The target was the damage-inducible protein DinB from Pedobacter: MLKQFCKYNNWANSLLLDALKTNSRSLPESCIILFSHIVNAQKIWVCRISGTAPNIAVWQVNNLETCSMLLEESSNALSKIEYLEATDSPIIKYTTSTAGYFETSVNDILMHVFNHGTYHRAQIAKEMKLHNINPVNTDYIQFVRLQ

The starting design was a minibinder of 94 residues: SRNFTLRELRGVAAQFVNPGKRYLKIVLKDFLAGISEADQKEVTAFADKMEAAAKLPEAARDKALEKLEVEANNSPVLKSLMQTIRDAFGGFDP

This is the structural model for those sequences.
Amino acid sequence: MLKQFCKYNNWANSLLLDALKTNSRSLPESCIILFSHIVNAQKIWVCRISGTAPNIAVWQVNNLETCSMLLEESSNALSKIEYLEATDSPIIKYTTSTAGYFETSVNDILMHVFNHGTYHRAQIAKEMKLHNINPVNTDYIQFVRLQ
Amino acid sequence: SRNFTLRELRGVAAQFVNPGKRYLKIVLKDFLAGISEADQKEVTAFADKMEAAAKLPEAARDKALEKLEVEANNSPVLKSLMQTIRDAFGGFDP
Repeated sequence: MLKQFCKYNNWANSLLLDALKTNSRSLPESCIILFSHIVNAQKIWVCRISGTAPNIAVWQVNNLETCSMLLEESSNALSKIEYLEATDSPIIKYTTSTAGYFETSVNDILMHVFNHGTYHRAQIAKEMKLHNINPVNTDYIQFVRLQ
Repeated sequence: SRNFTLRELRGVAAQFVNPGKRYLKIVLKDFLAGISEADQKEVTAFADKMEAAAKLPEAARDKALEKLEVEANNSPVLKSLMQTIRDAFGGFDP
């Protein structure tokens, strides 16, 4: 199930980024900020799983070229993670800047990353609609139907 | 309509002093545009207090935020503001 959600998440983010690039002249800043947040968070979580430093801030604002590079990097990294059964999923220990120390399984981290992407893609779709830009259909069922 | 916790106010305050401030400014601008002039003054004053509190050393910061928690929970427009910020960010820590 998680491997299928990873394919969906990568497809949905790629489809949305293409739409943002196509509409770049009229794009509200909120759309760029929110999409930056999606790819920044993906890199931060991948780096936590691998024990490396991400060297980015989660709310930093990227241009679309940097978003494309971070999306490719983080999407590839998410695809390379070994998807284990829940009983075998490693526990990741990490600290957040505002809430302290946590221990979370890789499987729960992946579920969070995929749900986080869906949350903010919905915000971007609303912002695009409010600014008379047709949002793209990134629903999971649309991904399934296109297989 | 629900009361906000001190932890939630800490999360909001942190956005005033980090890269998230740019998004927070957009959220505040949109929120202010939809409310009365009297409510705009109340919201702006509260936001200024939150930013000032966020710049304090940790012990003084928590004490200032306790007072702001009481203020926010006793004002319908400040509760609406806090809910709007919380929803816009979806969570403050990755």

The site combined several target helices with loops around W59 and T98. Binder P19, Y23 and F89 gathered around target W59, binder R22 paired with target E29, and the binder's tail reached target R48, T96 and T98. All structures and changes in binding described here were predicted, and none was measured. Each variant was made from the incumbent, the best design so far, and compared with it.

The first variant combined G20M in helix 2 with G90F in the tail. Binder G20 had grazed target W59, and G90 had grazed target Y119 and H120. The variant scored far below the starting design. The model could not place it with confidence, perhaps because one or both positions lacked room for a large side chain.

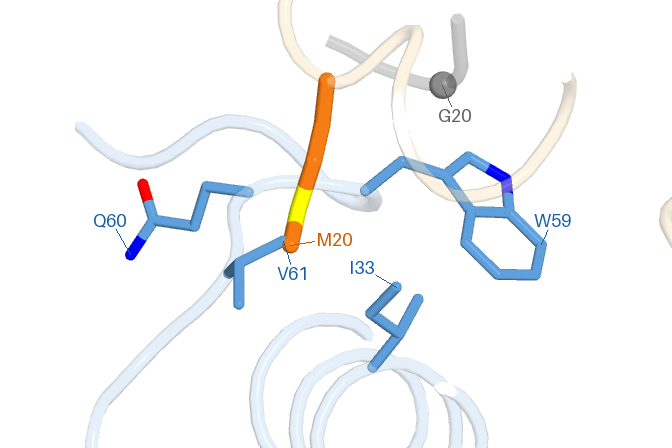
G20M overlaid on the earlier pose, with the old residue gray, the new one orange, and target I33, W59, Q60 and V61 blue. Throughout, dashed lines are the polar contacts of just the one model drawn; the text counts only contacts that most of the models share.

I26R and D93H replaced an isoleucine resting on target S30 and an aspartate hydrogen-bonded to target T96 and T98. By the model, this pair was far less likely to bind. No reliable pose emerged, and either substitution could have been responsible.

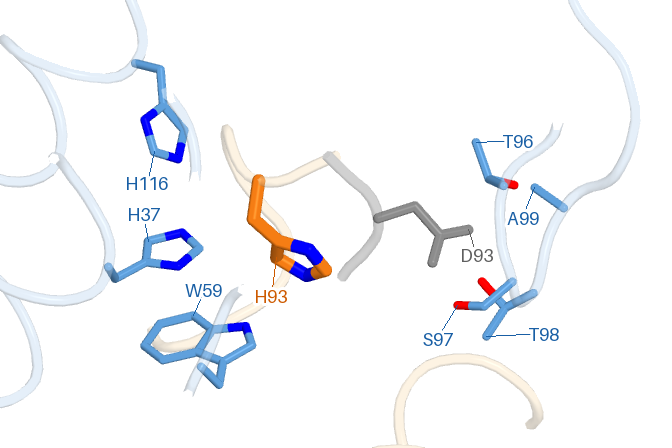
D93H overlaid on the earlier pose, near target H37, T96, T98 and H116.

D87S and A88G changed two helix 5 residues that made backbone hydrogen bonds to target Y119 and Q123, respectively. The variant fell far below the incumbent, again without a dependable pose. Glycine may have loosened the helix that presented those bonds, although its effect was not separated from the serine's.

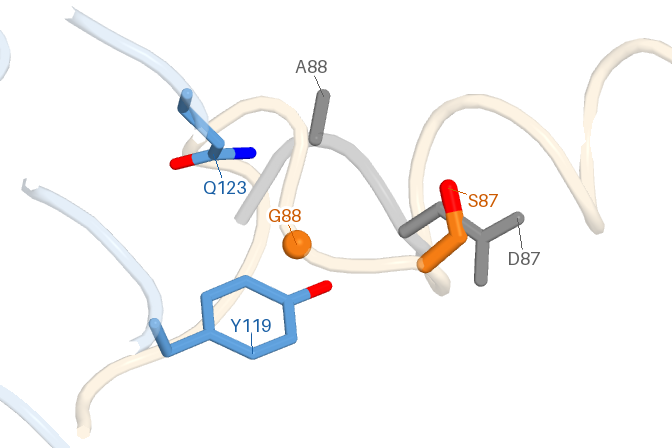
D87S and A88G overlaid on the earlier pose, beside target Y119 and Q123.

D30R reversed the charge of a helix 2 residue that had no lasting contact with the target. It scored far above the starting design and became the incumbent. The arginine formed a salt bridge with target E127, suggesting that a long, positive side chain could reach an acid that aspartate would tend to repel.

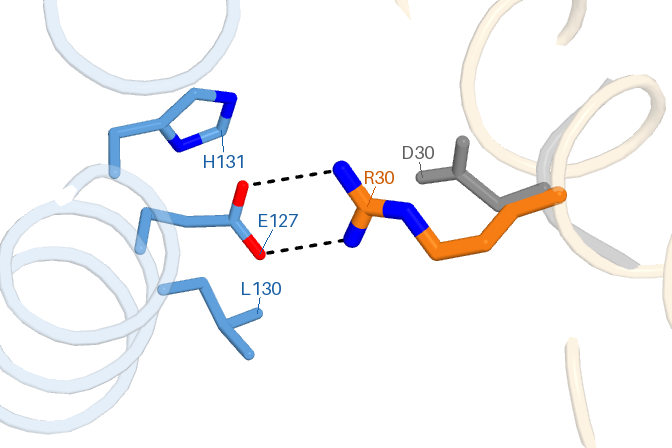
D30R with target E127, L130 and H131.

On this background, G20M was tried alone, replacing the glycine that skimmed target W59. The model judged it far less likely to bind. Methionine lay against target W59, Q60 and V61, but binder P19 lost target Q60 and binder I26 lost target E29. The added bulk probably made its own contacts by displacing its neighbours.

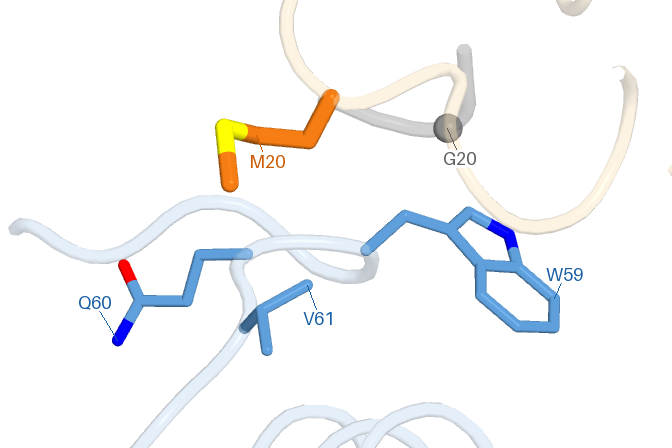
G20M with target W59, Q60 and V61.

N18G, in a loop, and R86L, in helix 5, changed two residues without steady target contacts. The pair scored above the incumbent, and both were carried forward with D30R. Neither new residue engaged the target, and binder P19 lost its contact with target Q60, so the contacts did not explain the gain.

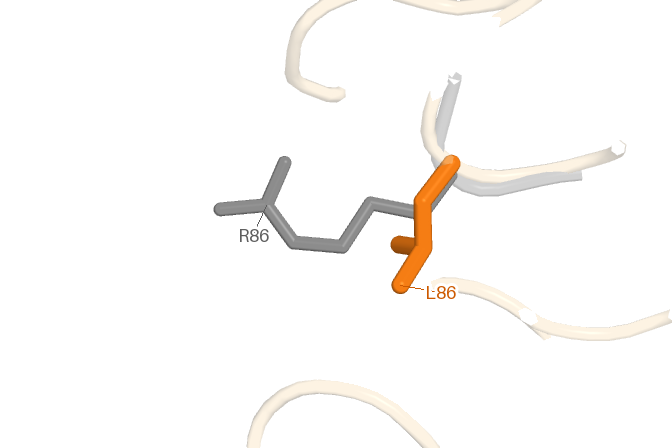
R86L, with no target residue near enough to draw.

Next came L86S with P94I. Binder L86 had no steady partner, while P94 by now nestled against target A41, I44, W45 and V58, with backbone hydrogen bonds to target W45 and H112. The variant scored about level with the incumbent and was not kept. Isoleucine retained target V58 and made backbone hydrogen bonds to target R48 and S97, and binder D93 gained a bond to the backbone of target T98. The tail seemed to have traded one set of contacts for a comparable one.

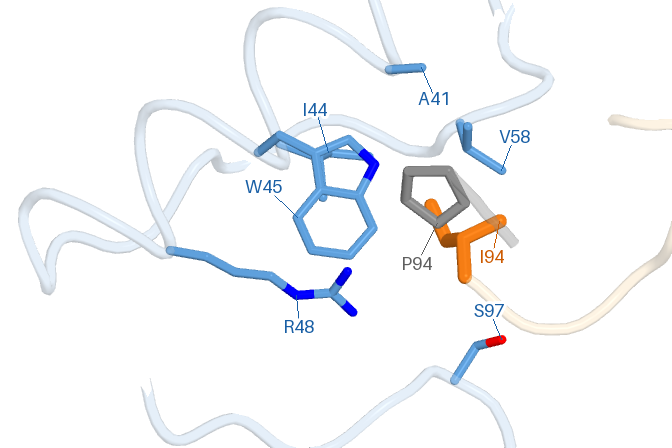
P94I with target A41, I44, W45, R48, V58 and S97.

R22K altered the helix 2 arginine that bridged to target E29 and leaned on target V61, while L86R restored the original residue at a position without contacts. This variant was less likely to bind, by the model. Lysine kept the salt bridge but lay against target E29 and I33 instead of V61, and binder P94 lost target A41. The cost could have come from the altered packing, the reversion, or both.

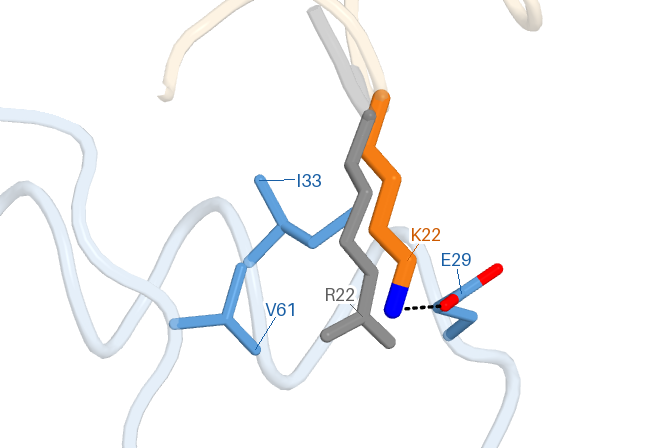
R22K with target E29, I33 and V61.

V17A shortened a helix 1 residue with no steady target contact, and G20A added a methyl group where glycine brushed target W59. Together they scored below the incumbent. Binder A20 pressed on target W59, while binder P19 lost target A57. As with methionine, crowding at position 20 was a plausible cause, though V17A may have contributed.

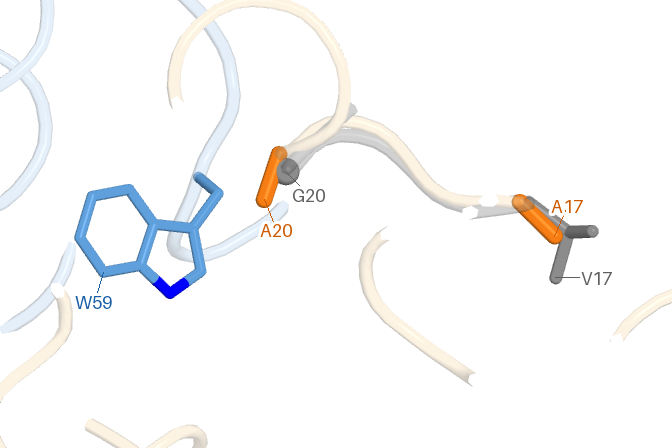
G20A and V17A with target W59.

V17S changed the same valine, and R30D replaced the arginine paired with target E127. The model rated binding less likely. Neither new residue held a target contact, and binder D87 lost a backbone hydrogen bond to target Q123. Given the earlier result for D30R alone, the missing salt bridge was the likeliest explanation.

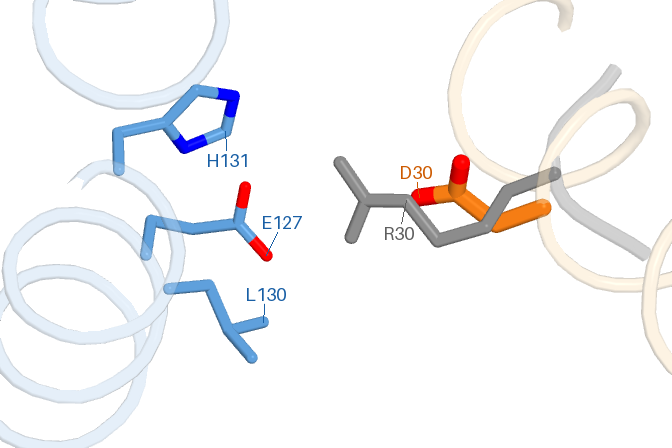
R30D with target E127, L130 and H131.

A60D, at a helix 4 position with no regular target partner, accompanied P94E, at the proline lying on target A41, I44, W45 and V58. The predicted chance of binding was about unchanged, and the incumbent stayed. Binder D60 made no steady contact. Glutamate preserved most of the proline's packing and its backbone bonds, and added a salt bridge to target R48. That bridge brought no net gain here, possibly because of the cost of ordering and desolvating a flexible, charged side chain.

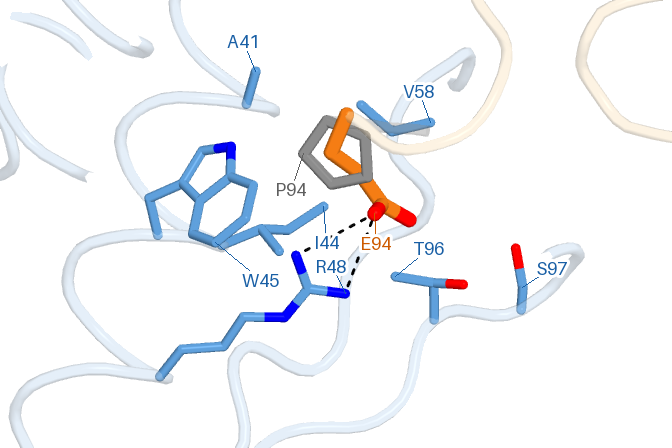
P94E with nearby target residues, including I44, W45, R48 and V58.

D93Y put an aromatic ring in place of the aspartate bonded to target T96 and T98. It scored below the incumbent. Tyrosine gave up those bonds and settled against target W45, V58 and H112, all partners of binder P94, which itself lost target A41. The new packing apparently did not replace what a small carboxylate offered the threonines.

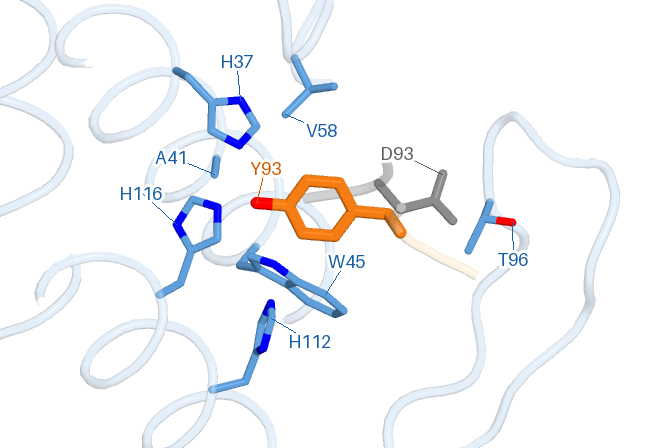
D93Y with nearby target residues, including W45, V58, T96 and H112.

G91I introduced a branched side chain at a tail glycine in faint contact with target W59. By the model, binding became less likely. Isoleucine touched that tryptophan just as lightly, and binder P94 lost target A41. The tail may have needed a backbone shape that glycine adopts more easily.

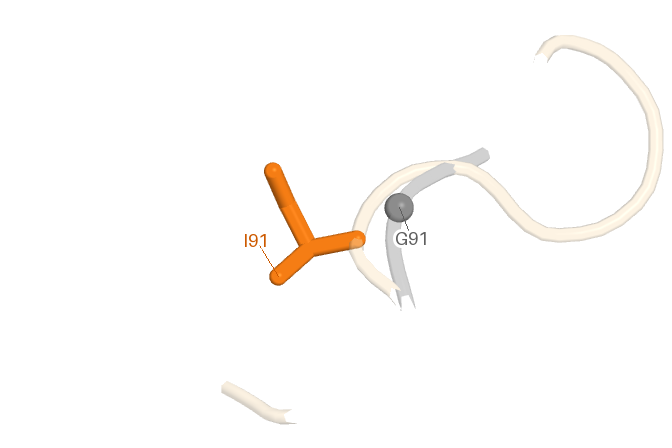
G91I, with no target residue close enough to show.

I26E placed an acid where isoleucine in helix 2 rested on target E29 and S30. The result lay far below the incumbent. That packing vanished, the glutamate sat close to target E29, and binder P94 lost target A41. Repulsion between the acids probably compounded the loss of a nonpolar contact.

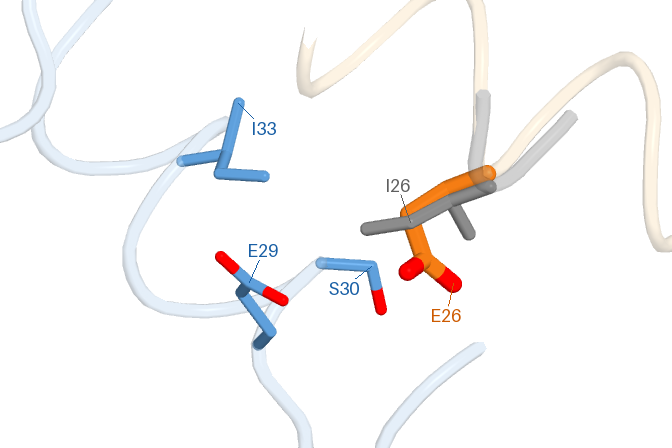
I26E with target E29, S30 and I33.

R30H exchanged the arginine bridging to target E127 for histidine. The variant scored below the incumbent. Histidine made no lasting contact, presumably because it is shorter and mostly uncharged at neutral pH.

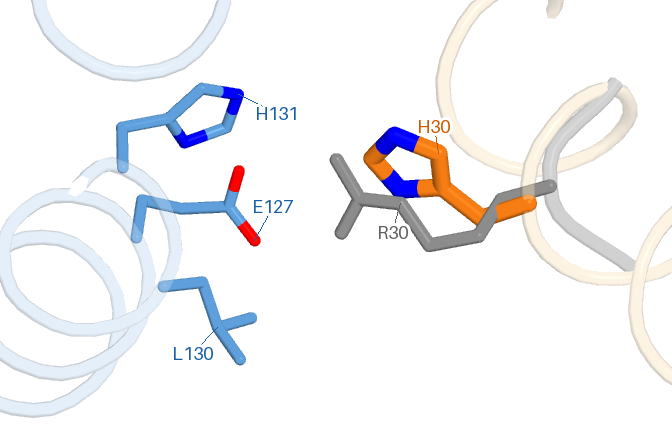
R30H with target E127, L130 and H131.

R30D replaced the same bridging arginine, this time alongside V70A at a helix 4 position without steady target contact. This combination was less likely to bind, by the model. Binder D30 sat near the like charge of target E127, and binder A70 gained no partner. V70A was not isolated, but the result agreed with a preference for positive charge at binder position 30.

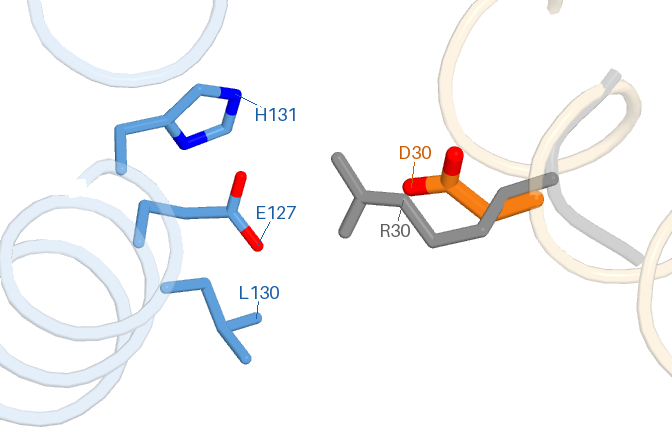
R30D beside target E127, L130 and H131.

The best design overall carried N18G, D30R and R86L, scored far above the start, and had a confidently predicted interface: SRNFTLRELRGVAAQFVGPGKRYLKIVLKRFLAGISEADQKEVTAFADKMEAAAKLPEAARDKALEKLEVEANNSPVLKSLMQTILDAFGGFDP

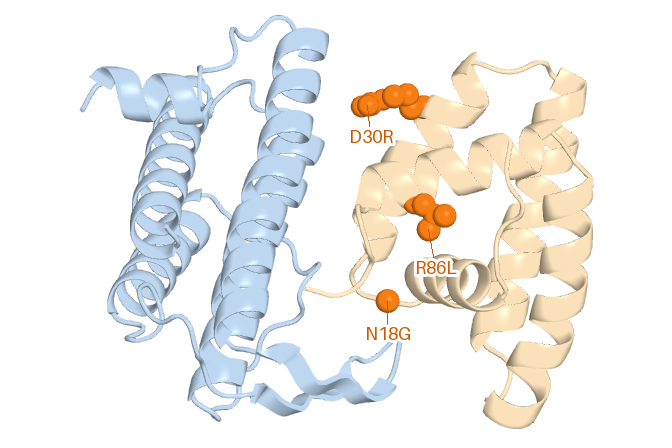
The final complex, with the target pale blue, the binder pale orange, and the side chains that differ from the start as orange spheres.

Against this target, the predictions favored a helix 2 with arginines facing two acids: binder R30 toward target E127, the clearest single gain, and binder R22 toward target E29. Between them, binder Y23 and I26 supplied aromatic and aliphatic packing, with P19, Y23 and F89 surrounding target W59, although those three were never varied. Binder D87 and A88 provided backbone hydrogen bonds to target Y119 and Q123, and aspartate was preferred at binder position 93 for target T96 and T98. Binder G18 and L86 helped as a pair without direct contacts, while position 94 appeared to accept proline, isoleucine or glutamate. The predictions argued against an acid at binder position 26 or 30, histidine at 30, an aromatic ring at 93, and bulk in place of G20 or G91.